The starting design was a 92-residue minibinder set against an SRPBCC family protein from Streptomyces.

Target: MPNDPQRQNPQPGRDLQQAQPVLPGQRREPQAPQHSQRQPQRYAEARAHRVMDRAADAVWHEVRDFPALAAWHPGIASSTAHPGNPHVRDLVTTDGIRLTEALHSVDDTLMTLEYGFVAHPFPLTDYRARMEVRPEGDSRCSVTWTATFRPAEGDGAALAAQFEAGVFVVGLEALAARGRG

Starting binder: MLEEIISFIFTAPDYYSKKGLKKIIEIFSNPEAIKQLKDLAKENKGAKNVIKIINEVAEEVKKGEKGPFDYTKIAILAGILFFFLFLILSSR

Computed backbone of the complex, before any changes:
């Protein structure tokens, strides 16, 4: 983990309405003799995992209700289904950031869902997120929340860590603190 | 003090760890630190919403000083707040 998150001395995204895609091979310099100029575009990753004293079915019921994110996530001030499409949610965060997200898949047997951004102001592209609920006995479960994305600047480590700490961990802690099923 | 807070935000500490929570409580027990955070928030659109969250963290810390701390609530509110402050600082 070299200390080069600022290799391009990036301008942080001043404009939170969008992020520019990071093209494949943008960093084309070979490293040591084994490095290739056309390496695949790097992705940043955020991940949180939480064991909860709640039954898996109860937690999954809340998580799978895609338009109802504000019912359990304390960083979301409002969430609504996009008109005519319950697989798209329009969100406003508690500080007033506006987002639109689309559900890509849901599997009620595996208790997994995947989604991504449609419209967002973050300095990133190709955001792909997943939530999975796993039973840990009759009255407990674990939840894993992950995302990958292409950062607009640098390696995205700081941005990924903030998604992890300020969105995923926050959400999972609040979800765990809700009633018991 | 602000420089320390910015460093804390950019290193993305574990806000739910004992060390992270201790630092959060230290920040929000300090009226000068709270003022500096509010001044930072006022430089950006949506300042009312961010200031509201700052006040909520400060109130939870104040309550904890007189009784038991609600560490989970403090960490949740601080996590939300520091995500927004990170975006503000990154957009400068």
């Amino acid at each position: 983990m070299p200390n080069d998150p600022q290799r391009q001395n990036p301008q942080p995204g001043r404009d939170l309405q969008q992020a520019q895609p990071v093209l494949p091979g943008q960093r084309r310099e070979p490293q040591a003799p084994q490095h290739s100029q056309r390496q695949p575009q790097r992705y940043a990753e955020a991940r949180a995992h939480r064991v909860m004293d709640r039954a898996a079915d109860a937690v999954w019921h809340e998580v799978r209700d895609f338009p109802a994110l504000a019912a359990w996530h304390p960083g979301i001030a409002s969430s609504t289904a996009h008109p005519g499409n319950p697989h798209v949610r329009d969100l406003v965060t508690t500080d007033g950031i506006r987002l639109t997200e689309a559900l890509h898949s849901v599997d009620d047997t595996l208790m997994t869902l995947e989604y991504g951004f449609v419209a967002h102001p973050f300095p990133l592209t190709d955001y792909r997120a997943r939530m999975e609920v796993r039973p840990e006995g009759d009255s407990r479960c674990s939840v894993t929340w992950t995302a990958t994305f292409r950062p607009a600047e640098g390696d995205g480590a700081a941005l990924a860590a903030q998604f992890e700490a300020g969105v995923f961990v926050v959400g999972l802690e609040a979800l765990a603190a809700r009633g018991r099923g | 003090m602000l420089e320390e807070i910015i460093s804390f935000i950019f290193t993305a500490p574990d806000y739910y760890s004992k060390k992270g929570l201790k630092k959060i409580i230290e920040i929000f027990s300090n009226p000068e630190a709270i003022k500096q955070l509010k001044d930072l928030a006022k430089e950006n659109k949506g300042a009312k919403n961010v200031i509201k969250i700052i006040n909520e963290v400060a109130e939870e810390v104040k309550k904890g000083e007189k009784g038991p701390f609600d560490y989970t609530k403090i960490a949740i509110l601080a996590g939300i707040l520091f995500f927004f402050l990170f975006l503000i600082l990154s957009s400068r």

The binder's fifth helix laid I76, I80, F83, F84, F86 and L87 across a largely hydrophobic surface, formed by the target's helical stretch from A158 to E173 and the segments around P74, D95 and F122. Binder residues I9, A12, Y15 and Y16 also met that helical stretch, while the binder's N49 rested against target D95. All structures and binding changes here were computed from predicted interfaces, not measured.

## Trial 1

F82N/F83Q/L87I: a far worse binder, by prediction. On helix 5, F83 had nestled among target F122, Q162, F163 and V167, with L87 against F122 and F82 grazing Q162. The variant could not be placed reliably. Putting a polar amide in that greasy pocket was a plausible cause.

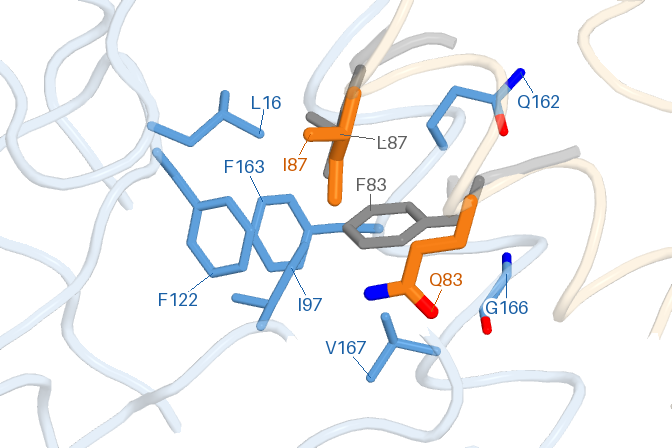
F83Q and L87I overlaid on the earlier pose, with old side chains gray, new ones orange, and target residues including F122 and F163 blue. In every panel, a dashed line is a polar contact in that particular model; only those that persist from model to model count as bonds in the text.

## Trial 2

The predicted effect of N49K/F82L on binding, judged against the starting design, was a large reduction. Lysine on helix 4 lay against target D95 as asparagine had, and leucine skimmed Q162 as phenylalanine had. These contacts did not explain the drop.

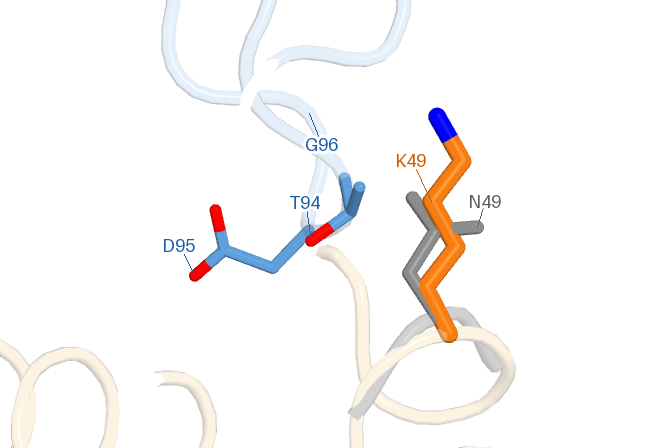
N49K beside target T94, D95 and G96.

## Trial 3

For modelled binding, N49K/F83L/F86T was very harmful, and no dependable pose emerged. F83 had filled the pocket by target F163, and F86 had covered A158, L159 and Q162. Two smaller side chains probably buried much less of this surface.

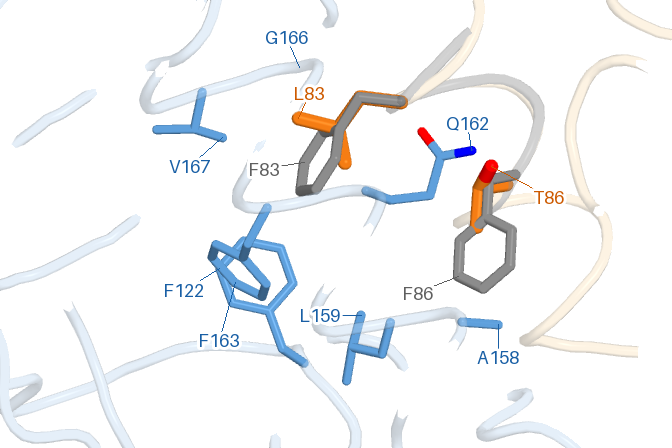
F83L and F86T overlaid on the earlier pose, near target F122, L159 and F163.

## Trial 4

Introducing N49K/V50K increased the binder's predicted affinity. Position 49 stayed against target D95. Next door on helix 4, valine had hardly reached D95, but K50 packed against it and formed a salt bridge. That charge pairing was the likely benefit, although V50K was never tried alone. Both mutations were carried forward.

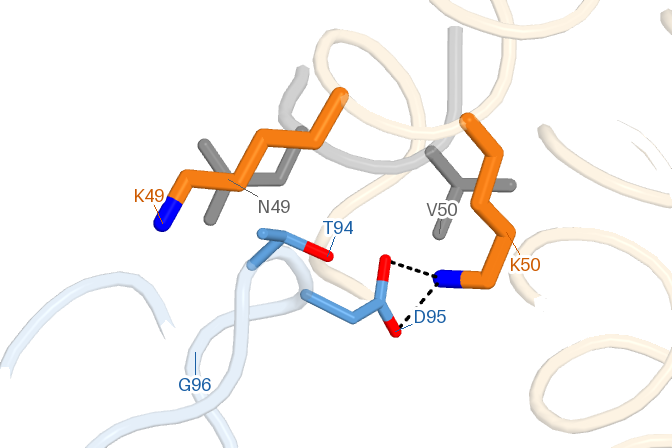
N49K and V50K beside target T94, D95 and G96.

## Trial 5

G46N/N55D: a better predicted binder. G46, in a binder loop, had only brushed target D95, whereas asparagine lay against it and hydrogen-bonded to its backbone. Position 55 on helix 4 made no lasting contact either way. The new bond may have helped, but the added charge could also have mattered. Both mutations were kept.

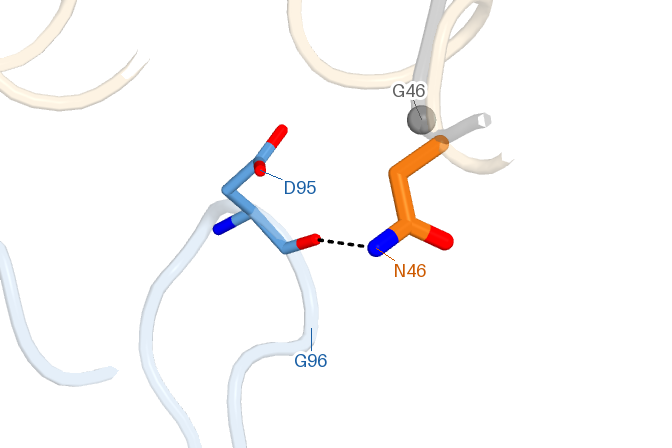
G46N next to target D95 and G96.

## Trial 6

Against the best design so far, I76V/I80M/F86Y sharply reduced computed binding. Both helix 5 isoleucines had touched target P74, and I80 also G75. Their replacements met V170 but left that loop, while Y86 kept phenylalanine's partners. Binder A12 and Y16 also lost contact with Q162 and E173, respectively. Uncovering the P74 loop may have been costly.

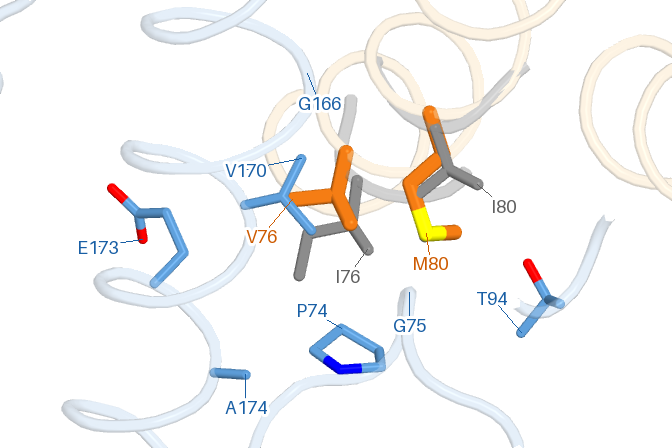
I76V and I80M near target P74, G75, V170 and E173.

## Trial 7

F82V/F83R/L87K was predicted to be very harmful to binding. Both F83 and L87 had leaned on target F122, and the variant had no trustworthy pose. Positive charges are expensive to bury against hydrophobic residues, which probably contributed.

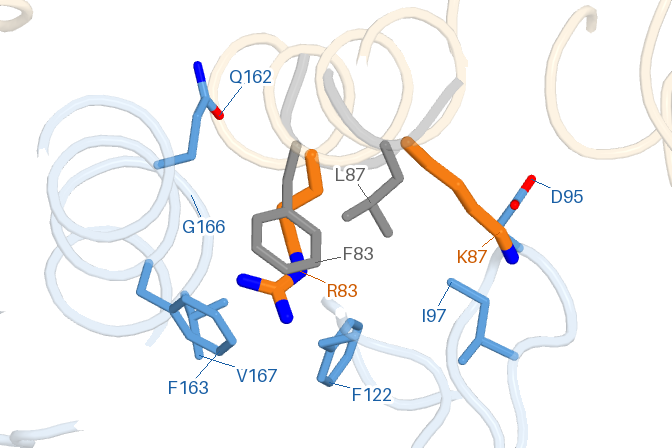
F83R and L87K overlaid on the earlier pose, near target I97, F122 and F163.

## Trial 8

Introducing F82Q/F84H greatly decreased predicted affinity. F84 had spanned target T93, D95 and I97, but the smaller, more polar histidine kept only D95. Q82 sat more closely against target Q162, yet binder Y15 lost its hydrogen bond to that residue. New contacts elsewhere, including a hydrogen bond from binder T72 to E173, apparently did not compensate.

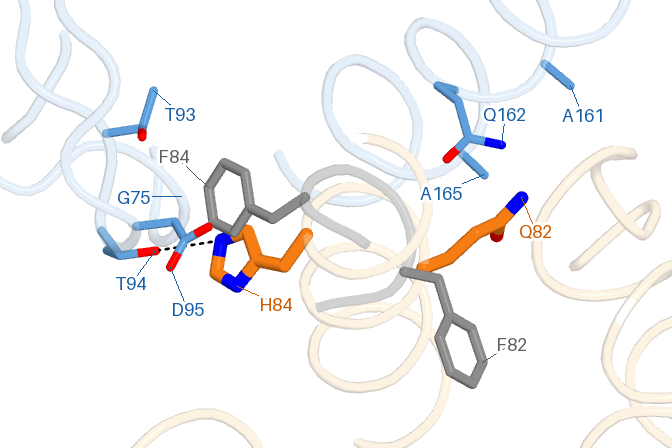
F84H and F82Q with target T93, D95 and Q162.

## Trial 9

A12L/I76Y/F82L: a much worse binder in the model, with no reliable placement. The small loop residue A12 had fitted against target A161 and Q162, and I76 against P74 and E173. Bulkier side chains may have crowded either spot.

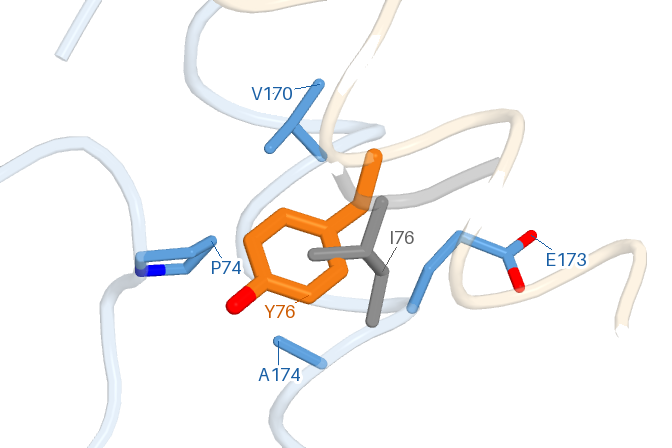
I76Y near target P74, V170, E173 and A174.

## Trial 10

The computed effect of N46K/K49N on binding was roughly neutral. K46 only grazed target D95 and G96, giving up the hydrogen bond to the D95 backbone, but N49 now made such a bond. One asparagine seemed able to stand in for the other. The best design so far kept N46 and K49.

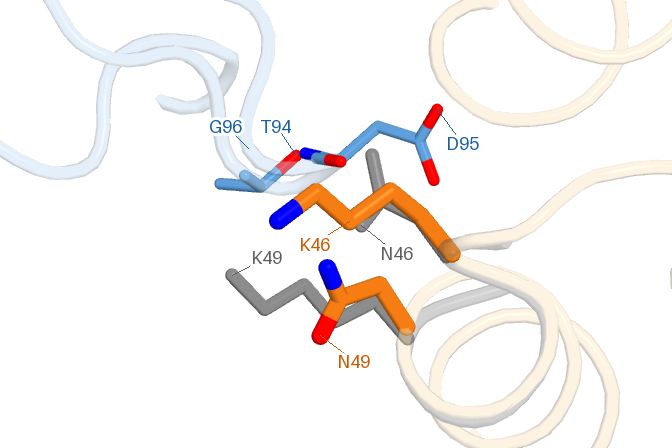
N46K and K49N around target T94, D95 and G96.

## Trial 11

For predicted binding, N46F/F86W was very damaging, and the complex could not be modelled with confidence. Phenylalanine lacked the amide of N46, which had bonded to the target's D95 backbone, and tryptophan may have been too large for F86's place against A158, L159 and Q162.

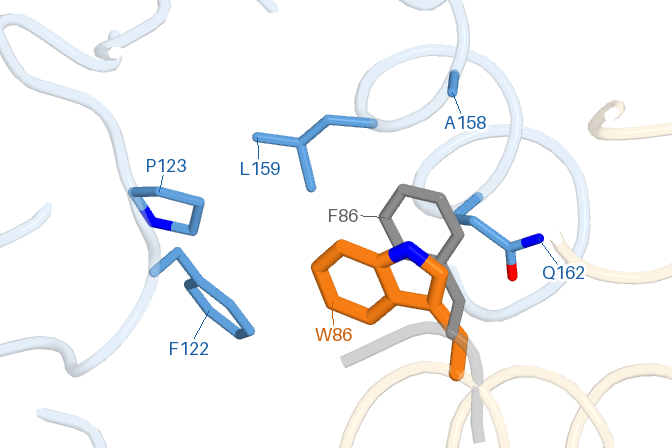
F86W near target F122, A158, L159 and Q162.

## Trial 12

Introducing G79N/F86L lowered expected affinity substantially. L86 held on to target Q162 but lost A158 and L159, the pose shifted, and binder A12 came away from Q162. On the same helix, N79 only skimmed the target around G166 and V170, much as glycine had. Either the lost ring or added bulk at 79 could have moved the binder.

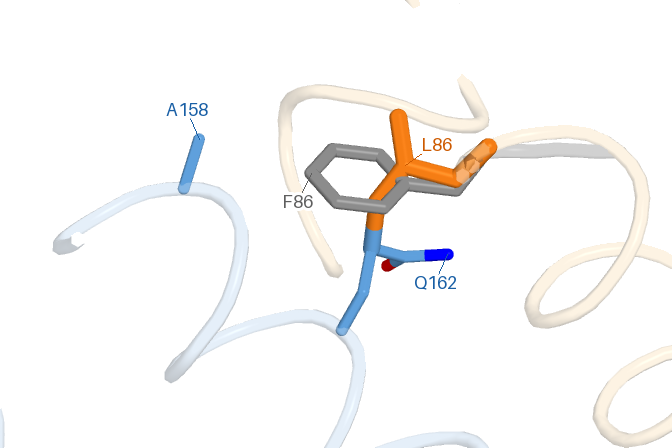
F86L by target A158 and Q162, with the old binder overlaid on the new pose.

## Trial 13

F82L/F83M: a far weaker predicted binder, without a credible pose. Methionine kept position 83 hydrophobic but offered no ring to target F122 and F163. That suggested shape mattered, although F82L, also present in trials 2 and 9, could have shared the blame.

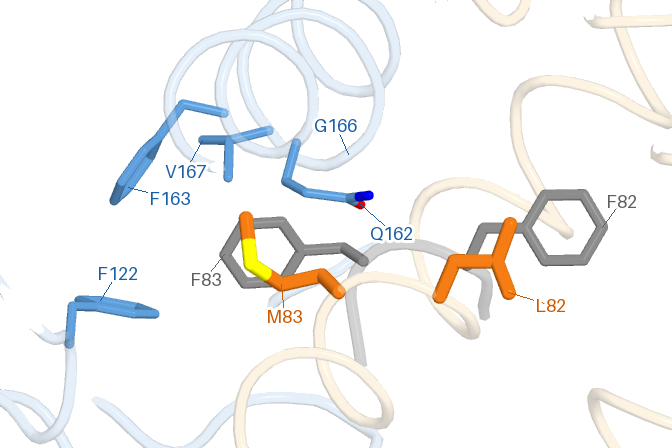
F83M and F82L near target F122, Q162, F163 and V167.

## Trial 14

Judged against the best design so far, S7D/F10Y/P13S improved predicted binding. On helix 1, position 7 stayed clear of the target and Y10 lost F10's faint contact with A158, while S13 in the loop newly brushed A161. Binder Y16 traded its E173 contact for packing and a backbone hydrogen bond at target A165, and F83 lost a backbone hydrogen bond to Q162. The benefit may have been indirect, through a resettled loop. All three mutations were carried forward.

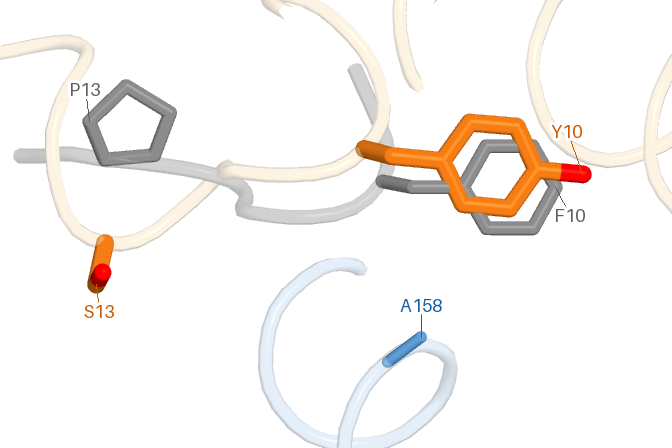
P13S and F10Y with target A158.

## Trial 15

F82Y/F84W was strongly detrimental to modelled binding, leaving the pose uncertain. F82 had scarcely met target Q162, whereas F84 had fitted against T93, D95 and I97. Taken with the earlier histidine, this suggested that an aromatic ring alone might not suffice at 84.

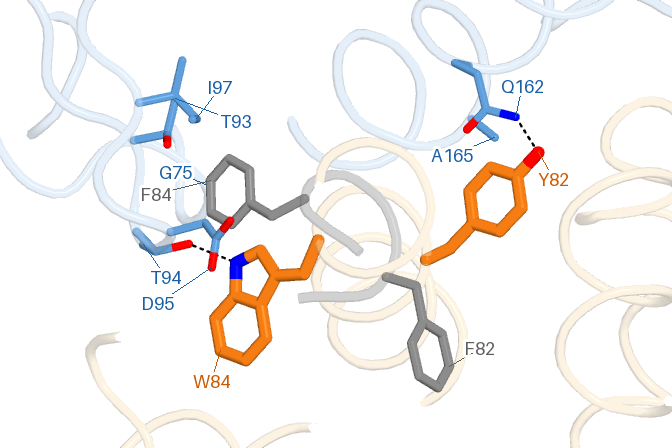
F84W and F82Y near target T93, D95, I97 and Q162.

## Trial 16

Introducing Y15P/I76F/F84Y cut predicted affinity severely, and no convincing complex resulted. Proline removed the tyrosine that had hydrogen-bonded to target Q162. Phenylalanine added bulk where I76 had met P74, E173 and A174, and Y84 brought a hydroxyl toward the patch around I97. Any of these could have hurt.

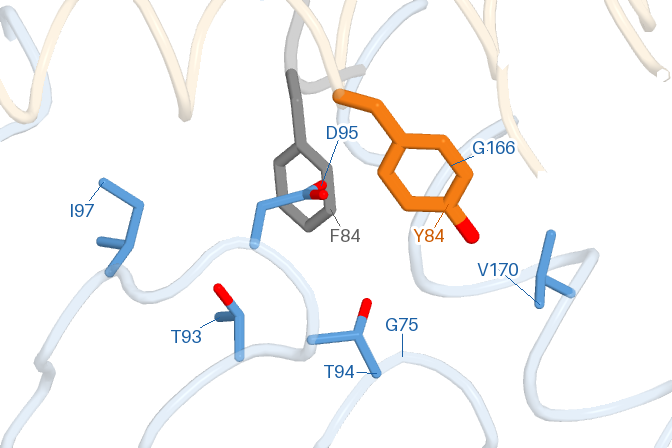
F84Y beside target G75, T93, D95 and I97.

## Trial 17

Y16D/K49Y/F86T: a much poorer binder by computation, again with no secure placement. The mutations removed the ring lying on target A165 and V169, a positive charge beside D95, and the ring covering A158 and L159. Their separate costs could not be told apart.

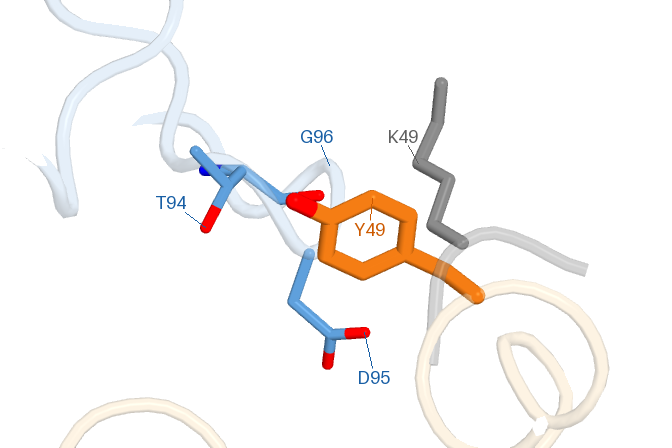
K49Y beside target T94, D95 and G96.

## The final design and the target's preferences

The best design overall came from trial 14. It carried S7D/F10Y/P13S/G46N/N49K/V50K/N55D, had a confidently modelled interface, and was predicted to bind far better than the start.

Final binder: MLEEIIDFIYTASDYYSKKGLKKIIEIFSNPEAIKQLKDLAKENKNAKKKIKIIDEVAEEVKKGEKGPFDYTKIAILAGILFFFLFLILSSR

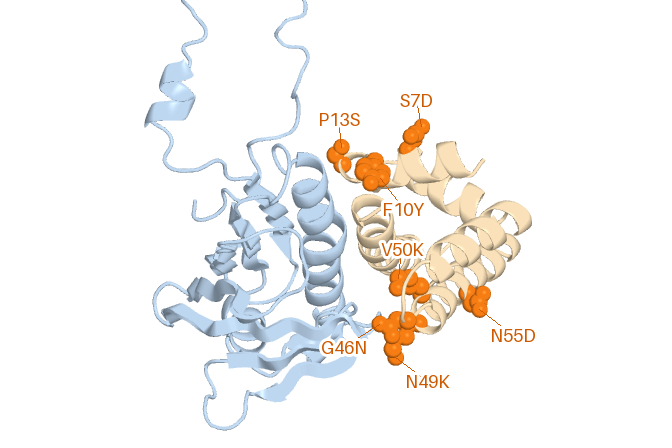
The final complex, with the target pale blue, the binder pale orange, and side chains changed from the start as orange spheres.

The predictions favored an intact hydrophobic face on binder helix 5. That meant isoleucines at 76 and 80 against the target's P74 loop, and leucine at 87 against F122. It also meant three phenylalanines: 83 among target F122, F163 and V167, 84 by T93 and I97, and 86 over A158 and L159. Every variant that altered this helix fared far worse, even when its only change there was at the lightly engaged F82. Mutations always came in groups, so each position's preference remains an inference.

The predicted gains came at the rim. Around target D95, the model favored a lysine at binder position 50 for a salt bridge, and an asparagine at 46 or 49 for a hydrogen bond to the backbone. Along target A161 to V169, it favored keeping the small A12 and the hydrogen-bonding tyrosines Y15 and Y16. On these predictions, the thing to avoid is adding charge or polarity to the hydrophobic face, or resizing its side chains in either direction.